# A nanobody meets an anti-sigma factor antagonist

The starting nanobody sits against a largely helical face of its target, an anti-sigma factor antagonist from Bacteroidota. Its CDR2 loop meets a row of glutamates, CDR3 lies along a helix, and the framework touches a neighbouring, leucine-rich stretch.

Target sequence: MLRIEKTIVQKSVILQLIGEVDASNSVELDDAIQTLVQEDAKSILVDGTGLEYISSAGLGVFMSYLEEFEEKQIVLVIFGLSDKVQQVFHILGLDQLINIKETKEEALEVVYAK

Starting nanobody: QVQLVESGGGVVQPGRSLRLSCAASGFTVSNYIMGWYRQAPGKQRELVASIMGDSGKTNYADSVKGRFTISRDNSKNTMYLQMNSLKPEDTAVYYCAKIGVPSYKELYIYWGQGTQVTVSS

Predicted structure:
């Protein structure tokens, strides 16, 4: 199951993902991100500390926003991924397309430098 | 039917250049993130360069930055990889890839058949 919790830190929004993202619930992730874009968020951090699994549907949600975020200058950073989940991104080379950091502090540094 | 056909590979000496081409059919390259992957013997396939569909923004692996340039010609529906200052460690099969997200937002990476690049004296 997936639980998504939203927290606001200064000018950034943190979406905490807890559990698993798959085809049955990826629309919940998409809705959460789309809502932030509609609210003019300029920085979105994804806390993956509690993320146990991500499918191609979950990856597709993130990838579907890359062009829009570039156009609107929205910073997206994922942090705290387990080694297992980070390997999924790395094998596909998606860690070169999506900014992935080990810690929350490193992710905030990316956002603050923008 | 998505089809990706790579060409331009070959055997070259270190320090020389090659230009790879990827002719695409069945989709419009400027609507998708496109990439070049490579796979050396005994190693995992890696993404070396990508270009975004709308913005045209490029990204490169650290190992090729400053030497490789990804580009596209939308009128020919073709993507290119200009590879300069080639090194023996660039020896690999190079794959054109469509890193597409269809309207259902599920990630698919479509691959070409690959073209061999060999850098040796």
């Amino acid at each position: 199951m997936l639980r998504i919790e939203k927290t606001i830190v200064q000018k950034s929004v943190i979406l905490q993902l807890i559990g698993e993202v798959d085809a049955s619930n990826s629309v919940e992730l998409d809705d959460a991100i789309q809502t932030l874009v509609q609210e003019d968020a300029k920085s979105i951090l994804v806390d993956g500390t509690g993320l146990e699994y991500i499918s191609s549907a979950g990856l597709g949600v993130f990838m579907s926003y890359l062009e829009e975020f570039e156009e609107k200058q929205i910073v997206l950073v994922i942090f705290g991924l387990s080694d297992k989940v980070q390997q999924v991104f790395h094998i596909l080379g998606l860690d070169q397309l999506i900014n992935i950091k080990e810690t929350k502090e490193e992710a905030l540094e990316v956002v603050y430098a923008k | 039917q998505v089809q990706l056909v790579e060409s331009g590979g070959g055997v070259v000496q270190p320090g020389r250049s090659l230009r790879l081409s990827c002719a695409a059919s069945g989709f419009t390259v400027s609507n998708y993130i496109m990439g070049w992957y490579r796979q050396a013997p005994g190693k995992q396939r890696e993404l070396v360069a990508s270009i975004m569909g709308d913005s045209g923004k490029t990204n490169y692996a650290d190992s090729v930055k400053g030497r490789f340039t990804i580009s596209r010609d939308n009128s020919k529906n073709t993507m290119y990889l200009q590879m300069n200052s080639l090194k023996p460690e660039d020896t690999a099969v190079y794959y054109c890839a469509k890193i597409g997200v269809p309207s259902y937002k599920e990630l698919y990476i479509y691959w070409g058949q690959g073209t061999q690049v060999t850098v040796s004296s």

All structures and binding effects here come from computation rather than measurement. Numbering is sequential along each chain, with no antibody scheme. Each candidate edits the baseline, the best nanobody so far, and its edits carry forward only where stated.

## CDR3 and its partners in CDR2

Problem: What happens when G53A/L107V adds a methyl group in CDR2 and shortens a side chain in CDR3?

Solution: Predicted affinity decreases. Both positions keep their backbone hydrogen bonds, but Val107 rests against target Leu59 and Met63, whereas leucine reaches Leu59 and Leu94. The shorter reach may be responsible, though the edits are not separated.

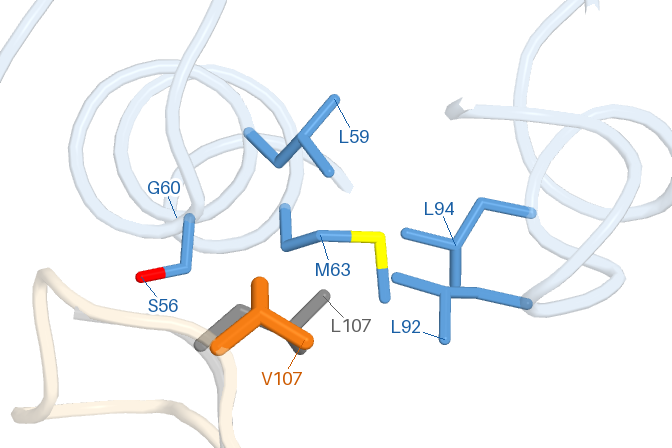
L107V near target Leu59, Met63 and Leu94, with the old side chain gray, the new one orange and target residues blue. Dashes in these pictures mark polar contacts in a single prediction; the text goes by what most predictions agree on, which may be fewer bonds.

Problem: How does the nanobody respond to K105I in CDR3?

Solution: The predicted effect is strongly negative. Lys105 lies against target Asp30 and Ser64 and forms a salt bridge with the aspartate. Isoleucine cannot pair with that charge, a plausible cause, but the candidate cannot be placed reliably on the target.

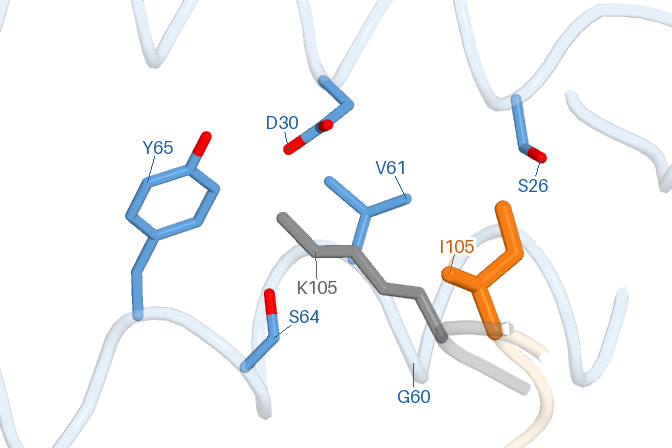
K105I beside target Asp30, Val61 and Ser64.

Problem: What about two polar replacements in CDR3, V101T/K105H?

Solution: The pair is predicted to diminish binding. Val101 nestles against target Gly60, Met63 and Ser64, while threonine only grazes the latter two. His105, shorter than lysine and mostly neutral, loses the salt bridge and finds no lasting contact. Either loss could matter.

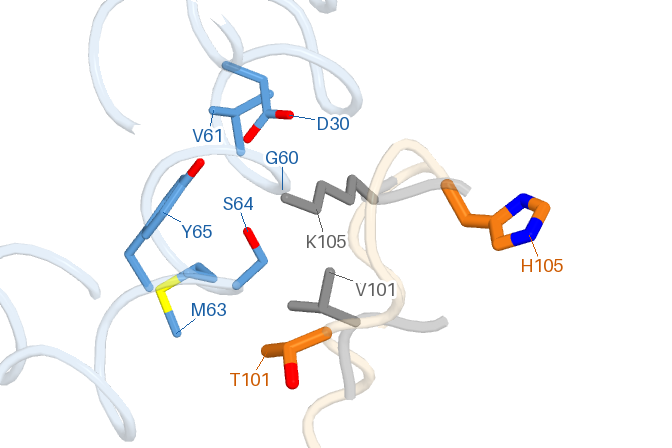
V101T/K105H with target Asp30, Gly60, Met63 and Ser64.

Problem: Suppose each loop takes one edit, K57N/L107H. What follows?

Solution: Predicted affinity decreases sharply, and no dependable binding arrangement emerges. The edits remove the charge that pairs Lys57 with target Glu70 and put a polar ring where Leu107 meets two target leucines. Both are plausible costs.

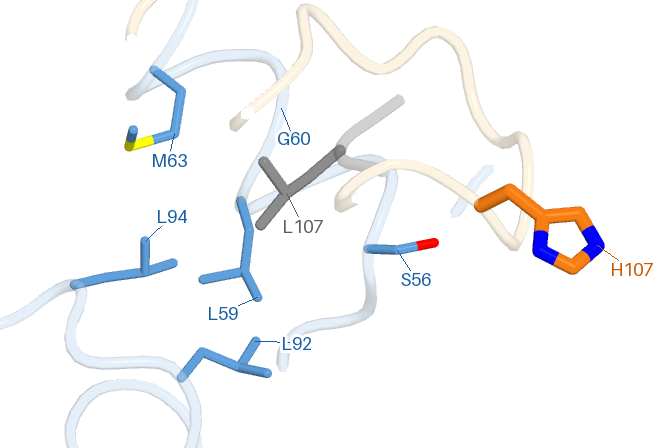
L107H, overlaid on the baseline's pose, near target Leu59 and Leu94.

Problem: What do an acid and a large aromatic ring do in S55D/L107W?

Solution: They are predicted to diminish binding greatly. The new contacts are uncertain, but Ser55 bonds through its backbone to target Glu67, so aspartate there may be repelled. Tryptophan may also be too bulky for the space Leu107 occupies.

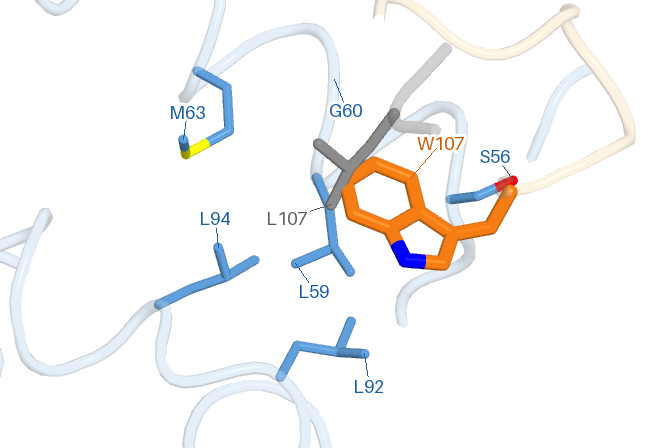
L107W, overlaid on the baseline's pose, near target Leu59, Met63 and Leu94.

Problem: How does CDR3 fare with K105V/L107H?

Solution: The predicted effect is strongly negative, with no trustworthy placement. Giving up both the lysine's salt bridge and the leucine's hydrophobic fit probably leaves the loop poorly anchored.

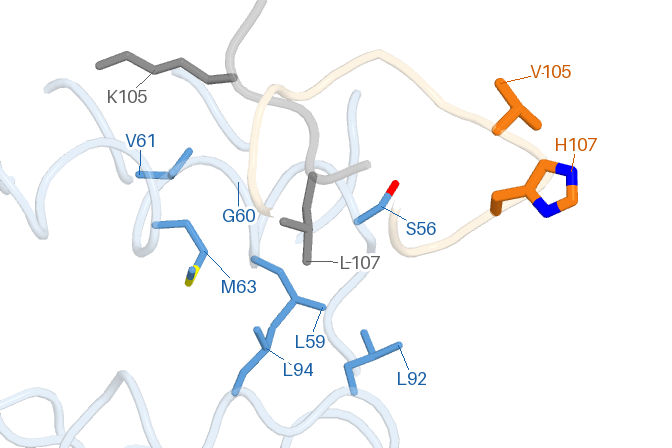
K105V/L107H, overlaid on the baseline's pose, near target Leu59, Val61 and Leu94.

Problem: And K105V alone?

Solution: Predicted affinity decreases, though less severely. Val105 loses the bridge to target Asp30 and merely brushes target Gly60, while the binder's Val101 loses its packing too. The comparison suggests that L107H adds a penalty of its own in the preceding candidate.

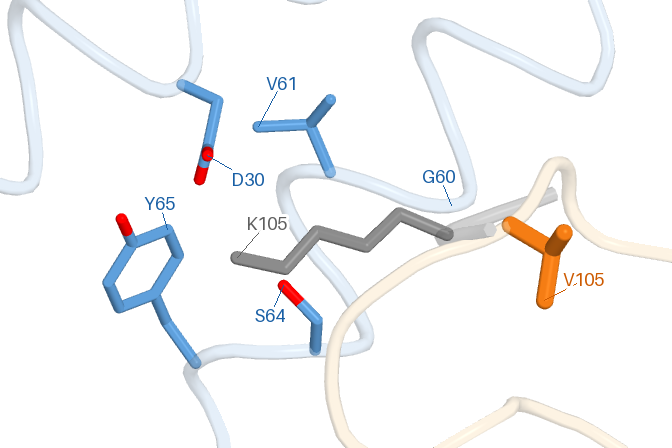
K105V beside target Asp30, Gly60 and Ser64.

## Around CDR2 and the glutamate row

Problem: What comes of replacing an acid in each loop, D54R/E106N?

Solution: Predicted affinity increases, and this candidate becomes the baseline. Asp54 sits near the like charge of target Glu67. Arg54 keeps the backbone bond to that residue, leans against it and forms a salt bridge with target Glu71. Asn106 trades glutamate's contacts with target Ser56 for packing against target Ala57. Better charge matching is the likely explanation, though neither edit is isolated.

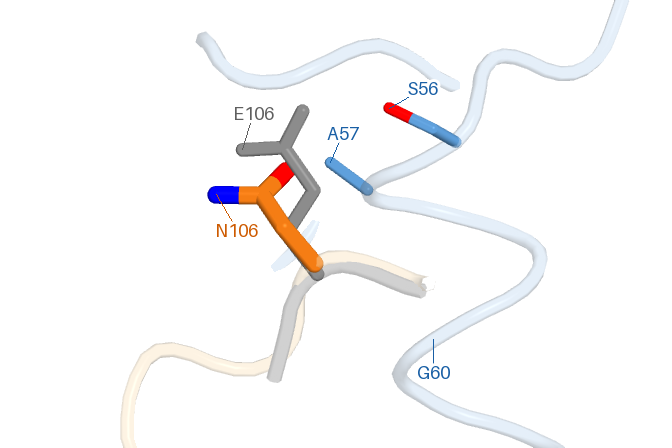
E106N beside target Ser56, Ala57 and Gly60.

Problem: M52R/P102D adds a positive charge to CDR2 and a negative one to CDR3. Which way does it go?

Solution: The pair is predicted to boost binding, and both edits join the baseline. Arg52 preserves methionine's packing against target Leu66, Glu67 and Glu70 and adds a salt bridge to Glu70. The binder's Asn59 also engages target Gln96 and Leu97. Position 102 has no persistent contact before or after, but could act through loop shape.

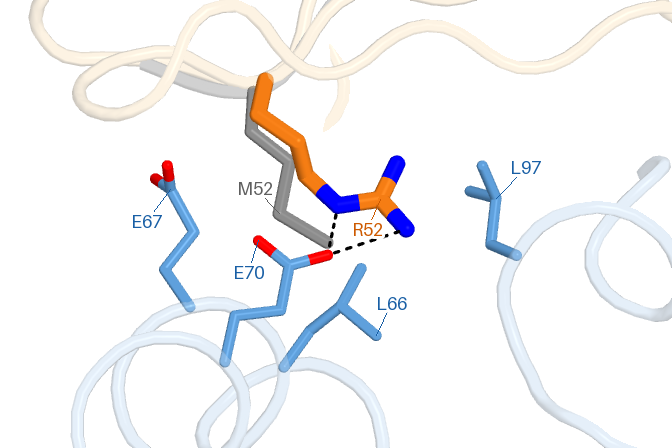
M52R among target Leu66, Glu67, Glu70 and Leu97.

Problem: What if R52M/N106E restores two starting residues?

Solution: Predicted affinity is essentially unchanged. Position 52 loses its salt bridge and the binder's Asn59 its contacts, while Glu106 regains a hydrogen bond to target Ser56. These changes may offset each other, or each may matter little.

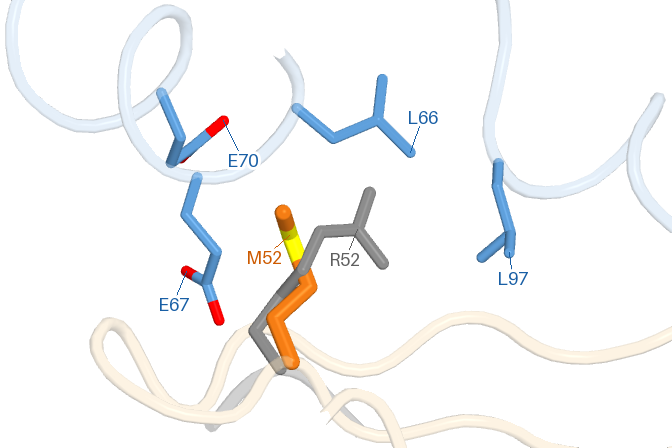
R52M among target Leu66, Glu67, Glu70 and Leu97.

Problem: What does G53A do by itself?

Solution: The predicted effect is neutral. Ala53 loses glycine's backbone bond to target Glu67, but new hydrogen bonds from Arg52 to target Leu97 and from Ser55 to target Glu70 may compensate. This points toward L107V as the cost in G53A/L107V, although the baseline differs.

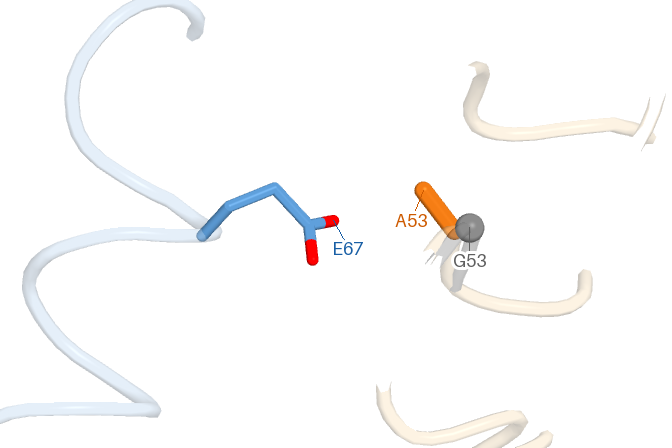
G53A beside target Glu67.

Problem: How about S50G/I99E, near the starts of CDR2 and CDR3?

Solution: Predicted affinity decreases steeply. Gly50 loses serine's faint contact with target Leu97, and Glu99, like isoleucine, only skims target Met63. Those small differences explain little. A charge in hydrophobic surroundings or a looser CDR2 may be responsible, and the binder's Arg52 does lose its packing against target Leu66 and Glu67.

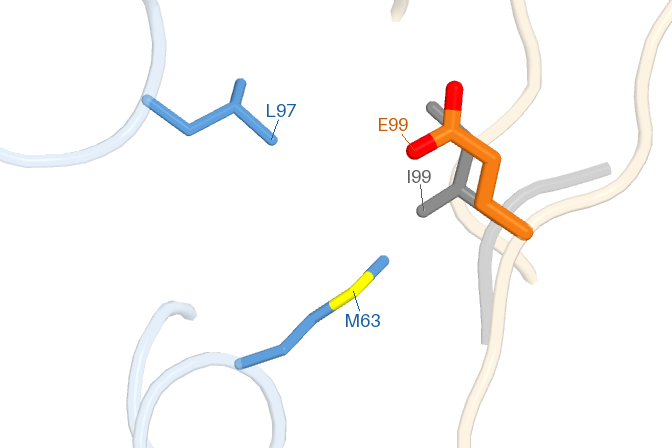
I99E near target Met63 and Leu97.

Problem: What happens when R52I/R54D replaces both CDR2 arginines?

Solution: The predicted effect is negative. Their salt bridges to target Glu70 and Glu71 disappear, Ile52 touches only target Glu67, and Asp54 again brings a like charge near that residue. This fits a preference for positive charge along the glutamate row.

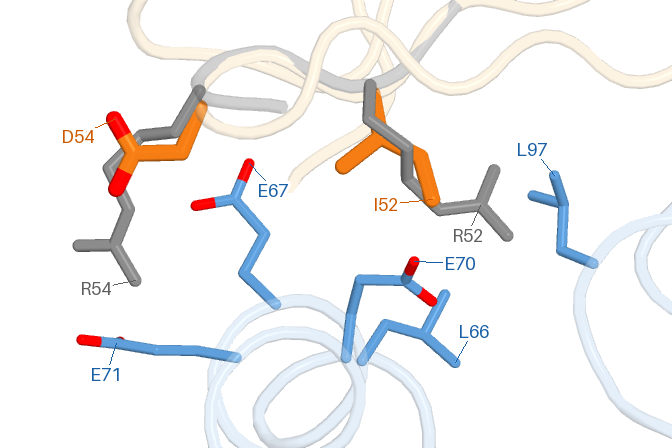
R52I/R54D facing target Glu67, Glu70 and Glu71.

## The helix under CDR3 and the adjoining leucines

Problem: Where do two hydroxyl-bearing side chains, K105Y/L107T, take the design?

Solution: They are predicted to diminish binding substantially. Tyr105 packs broadly and hydrogen-bonds to target Asp30, but lacks the salt bridge. Thr107 bonds to the backbone of target Gly60 and touches target Leu94, yet gives up leucine's packing against target Ser56, Leu59 and Met63. The new contacts apparently cannot replace charge pairing and hydrophobic fit.

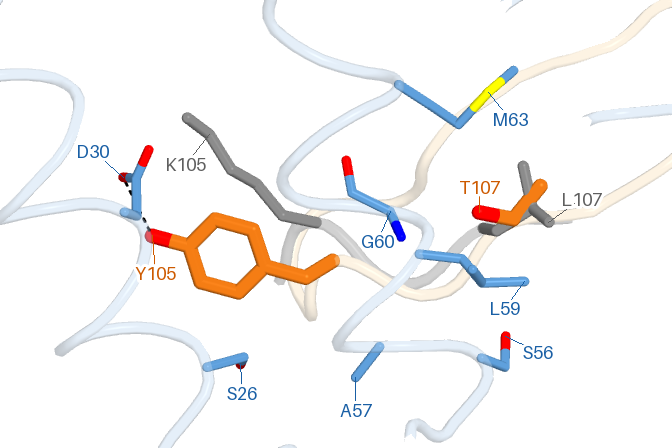
K105Y/L107T with target Asp30, Ser56, Leu59 and Gly60.

Problem: What is the effect of enlarging two CDR2 residues through S50R/G53S?

Solution: Predicted affinity decreases greatly. Arg50 reaches beyond serine's range to bond with the backbone of target Leu92 and Gly93, and Ser53 still bonds to target Glu67. However, framework residues Leu47 and Ala61 lose their backbone bonds to target Gln96. The bulky arginine may be nudging the framework out of position.

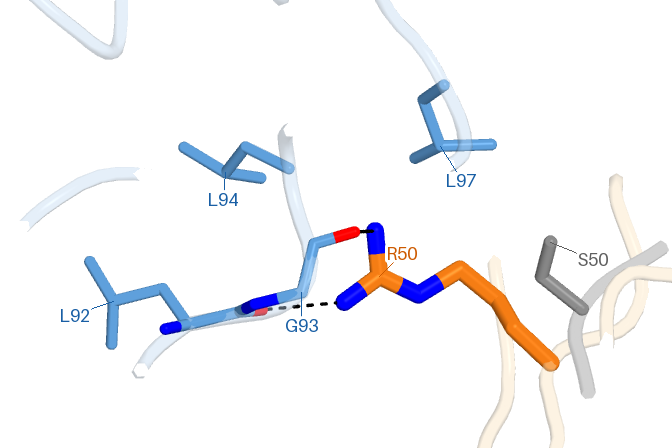
S50R near target Leu92, Gly93, Leu94 and Leu97.

Problem: Suppose K105L/I109K moves the lysine along CDR3. What results?

Solution: The predicted effect is strongly negative. Leu105 touches target Asp30 and Val61 without a salt bridge, and Lys109 hardly meets target Leu92, against which isoleucine rests. Both seem mismatched, with a hydrocarbon facing an acid and a charge facing a hydrocarbon.

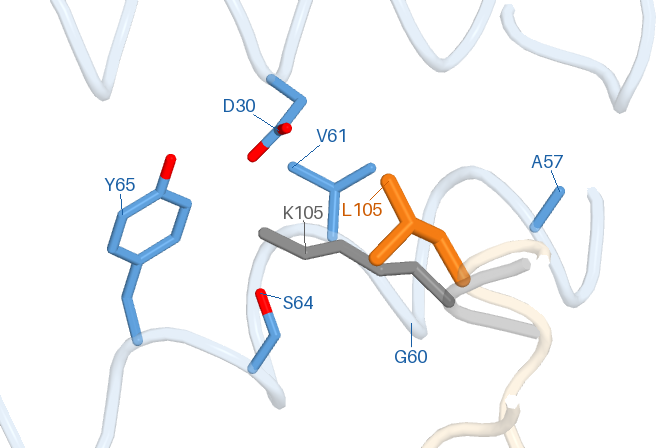
K105L beside target Asp30, Val61 and Ser64.

Problem: V101T/N106V makes one CDR3 position more polar and another less so. What is the outcome?

Solution: Predicted affinity stays about level. Thr101 keeps valine's contact with target Gly60. Val106 covers target Ser56 and Ala57, where asparagine meets only Ala57, and the binder's Lys105 gains a backbone bond to target Val61. The contacts alone do not explain why no gain follows.

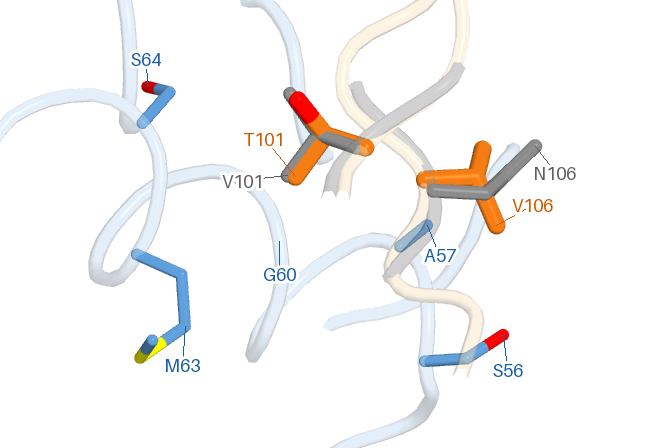
V101T/N106V with target Ser56, Ala57 and Gly60.

Problem: And N106V on its own?

Solution: This edit is predicted to boost binding and enters the baseline. The same added packing against target Ser56 and backbone bond to target Val61 appear, suggesting that compact valine seats the loop well on the helix. By comparison, V101T seems to cancel the benefit, perhaps because its hydroxyl is costly to shield from water.

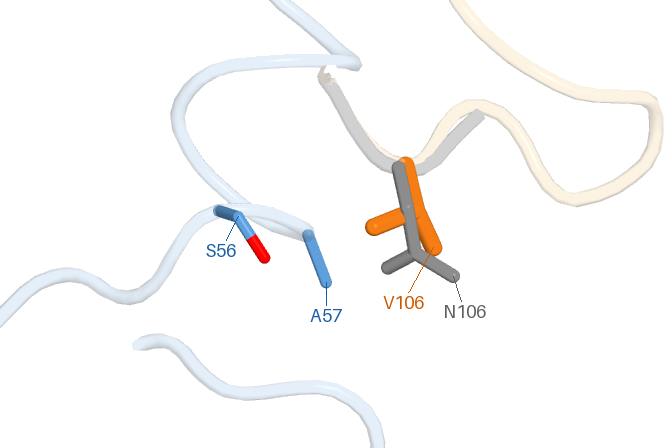
N106V beside target Ser56 and Ala57.

## The whole interface

The best design carries M52R/D54R/P102D/E106V relative to the start. Its predicted binding is far better, and its interface is modelled with confidence.

Final nanobody: QVQLVESGGGVVQPGRSLRLSCAASGFTVSNYIMGWYRQAPGKQRELVASIRGRSGKTNYADSVKGRFTISRDNSKNTMYLQMNSLKPEDTAVYYCAKIGVDSYKVLYIYWGQGTQVTVSS

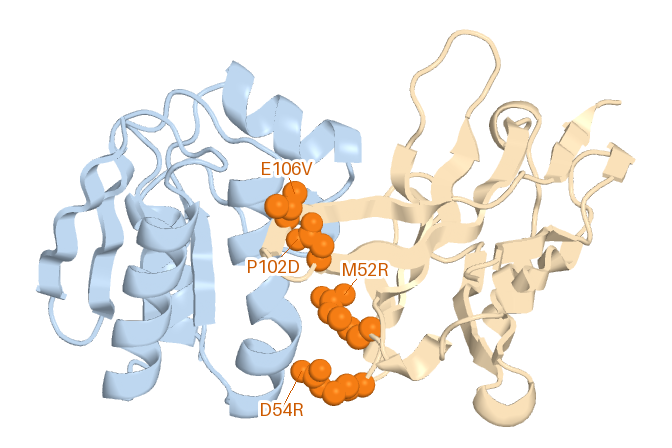
The final complex, with the target pale blue, the binder pale orange and side chains that differ from the start as orange spheres.

In CDR3, the predictions favor Lys105 opposite target Asp30 and Leu107 against target Leu59 and Met63. Every candidate replacing either fares worse, although position 107 is never edited alone. They also favor small hydrophobic side chains, Val101 and Val106, over the small residues of the target helix.

In CDR2, they favor positive charge facing target Glu67, Glu70 and Glu71, supplied by Arg52, Arg54 and Lys57. The individual contributions remain unresolved, and methionine may also serve at 52.

The framework bonds from Tyr37 to target Leu92, and from Leu47 and Ala61 to target Gln96, appear worth preserving. On the evidence of paired edits, the predictions discourage acids at binder positions 54 and 55, charges at 99 and 109, bulk at 50, and shorter, polar or oversized replacements for Leu107.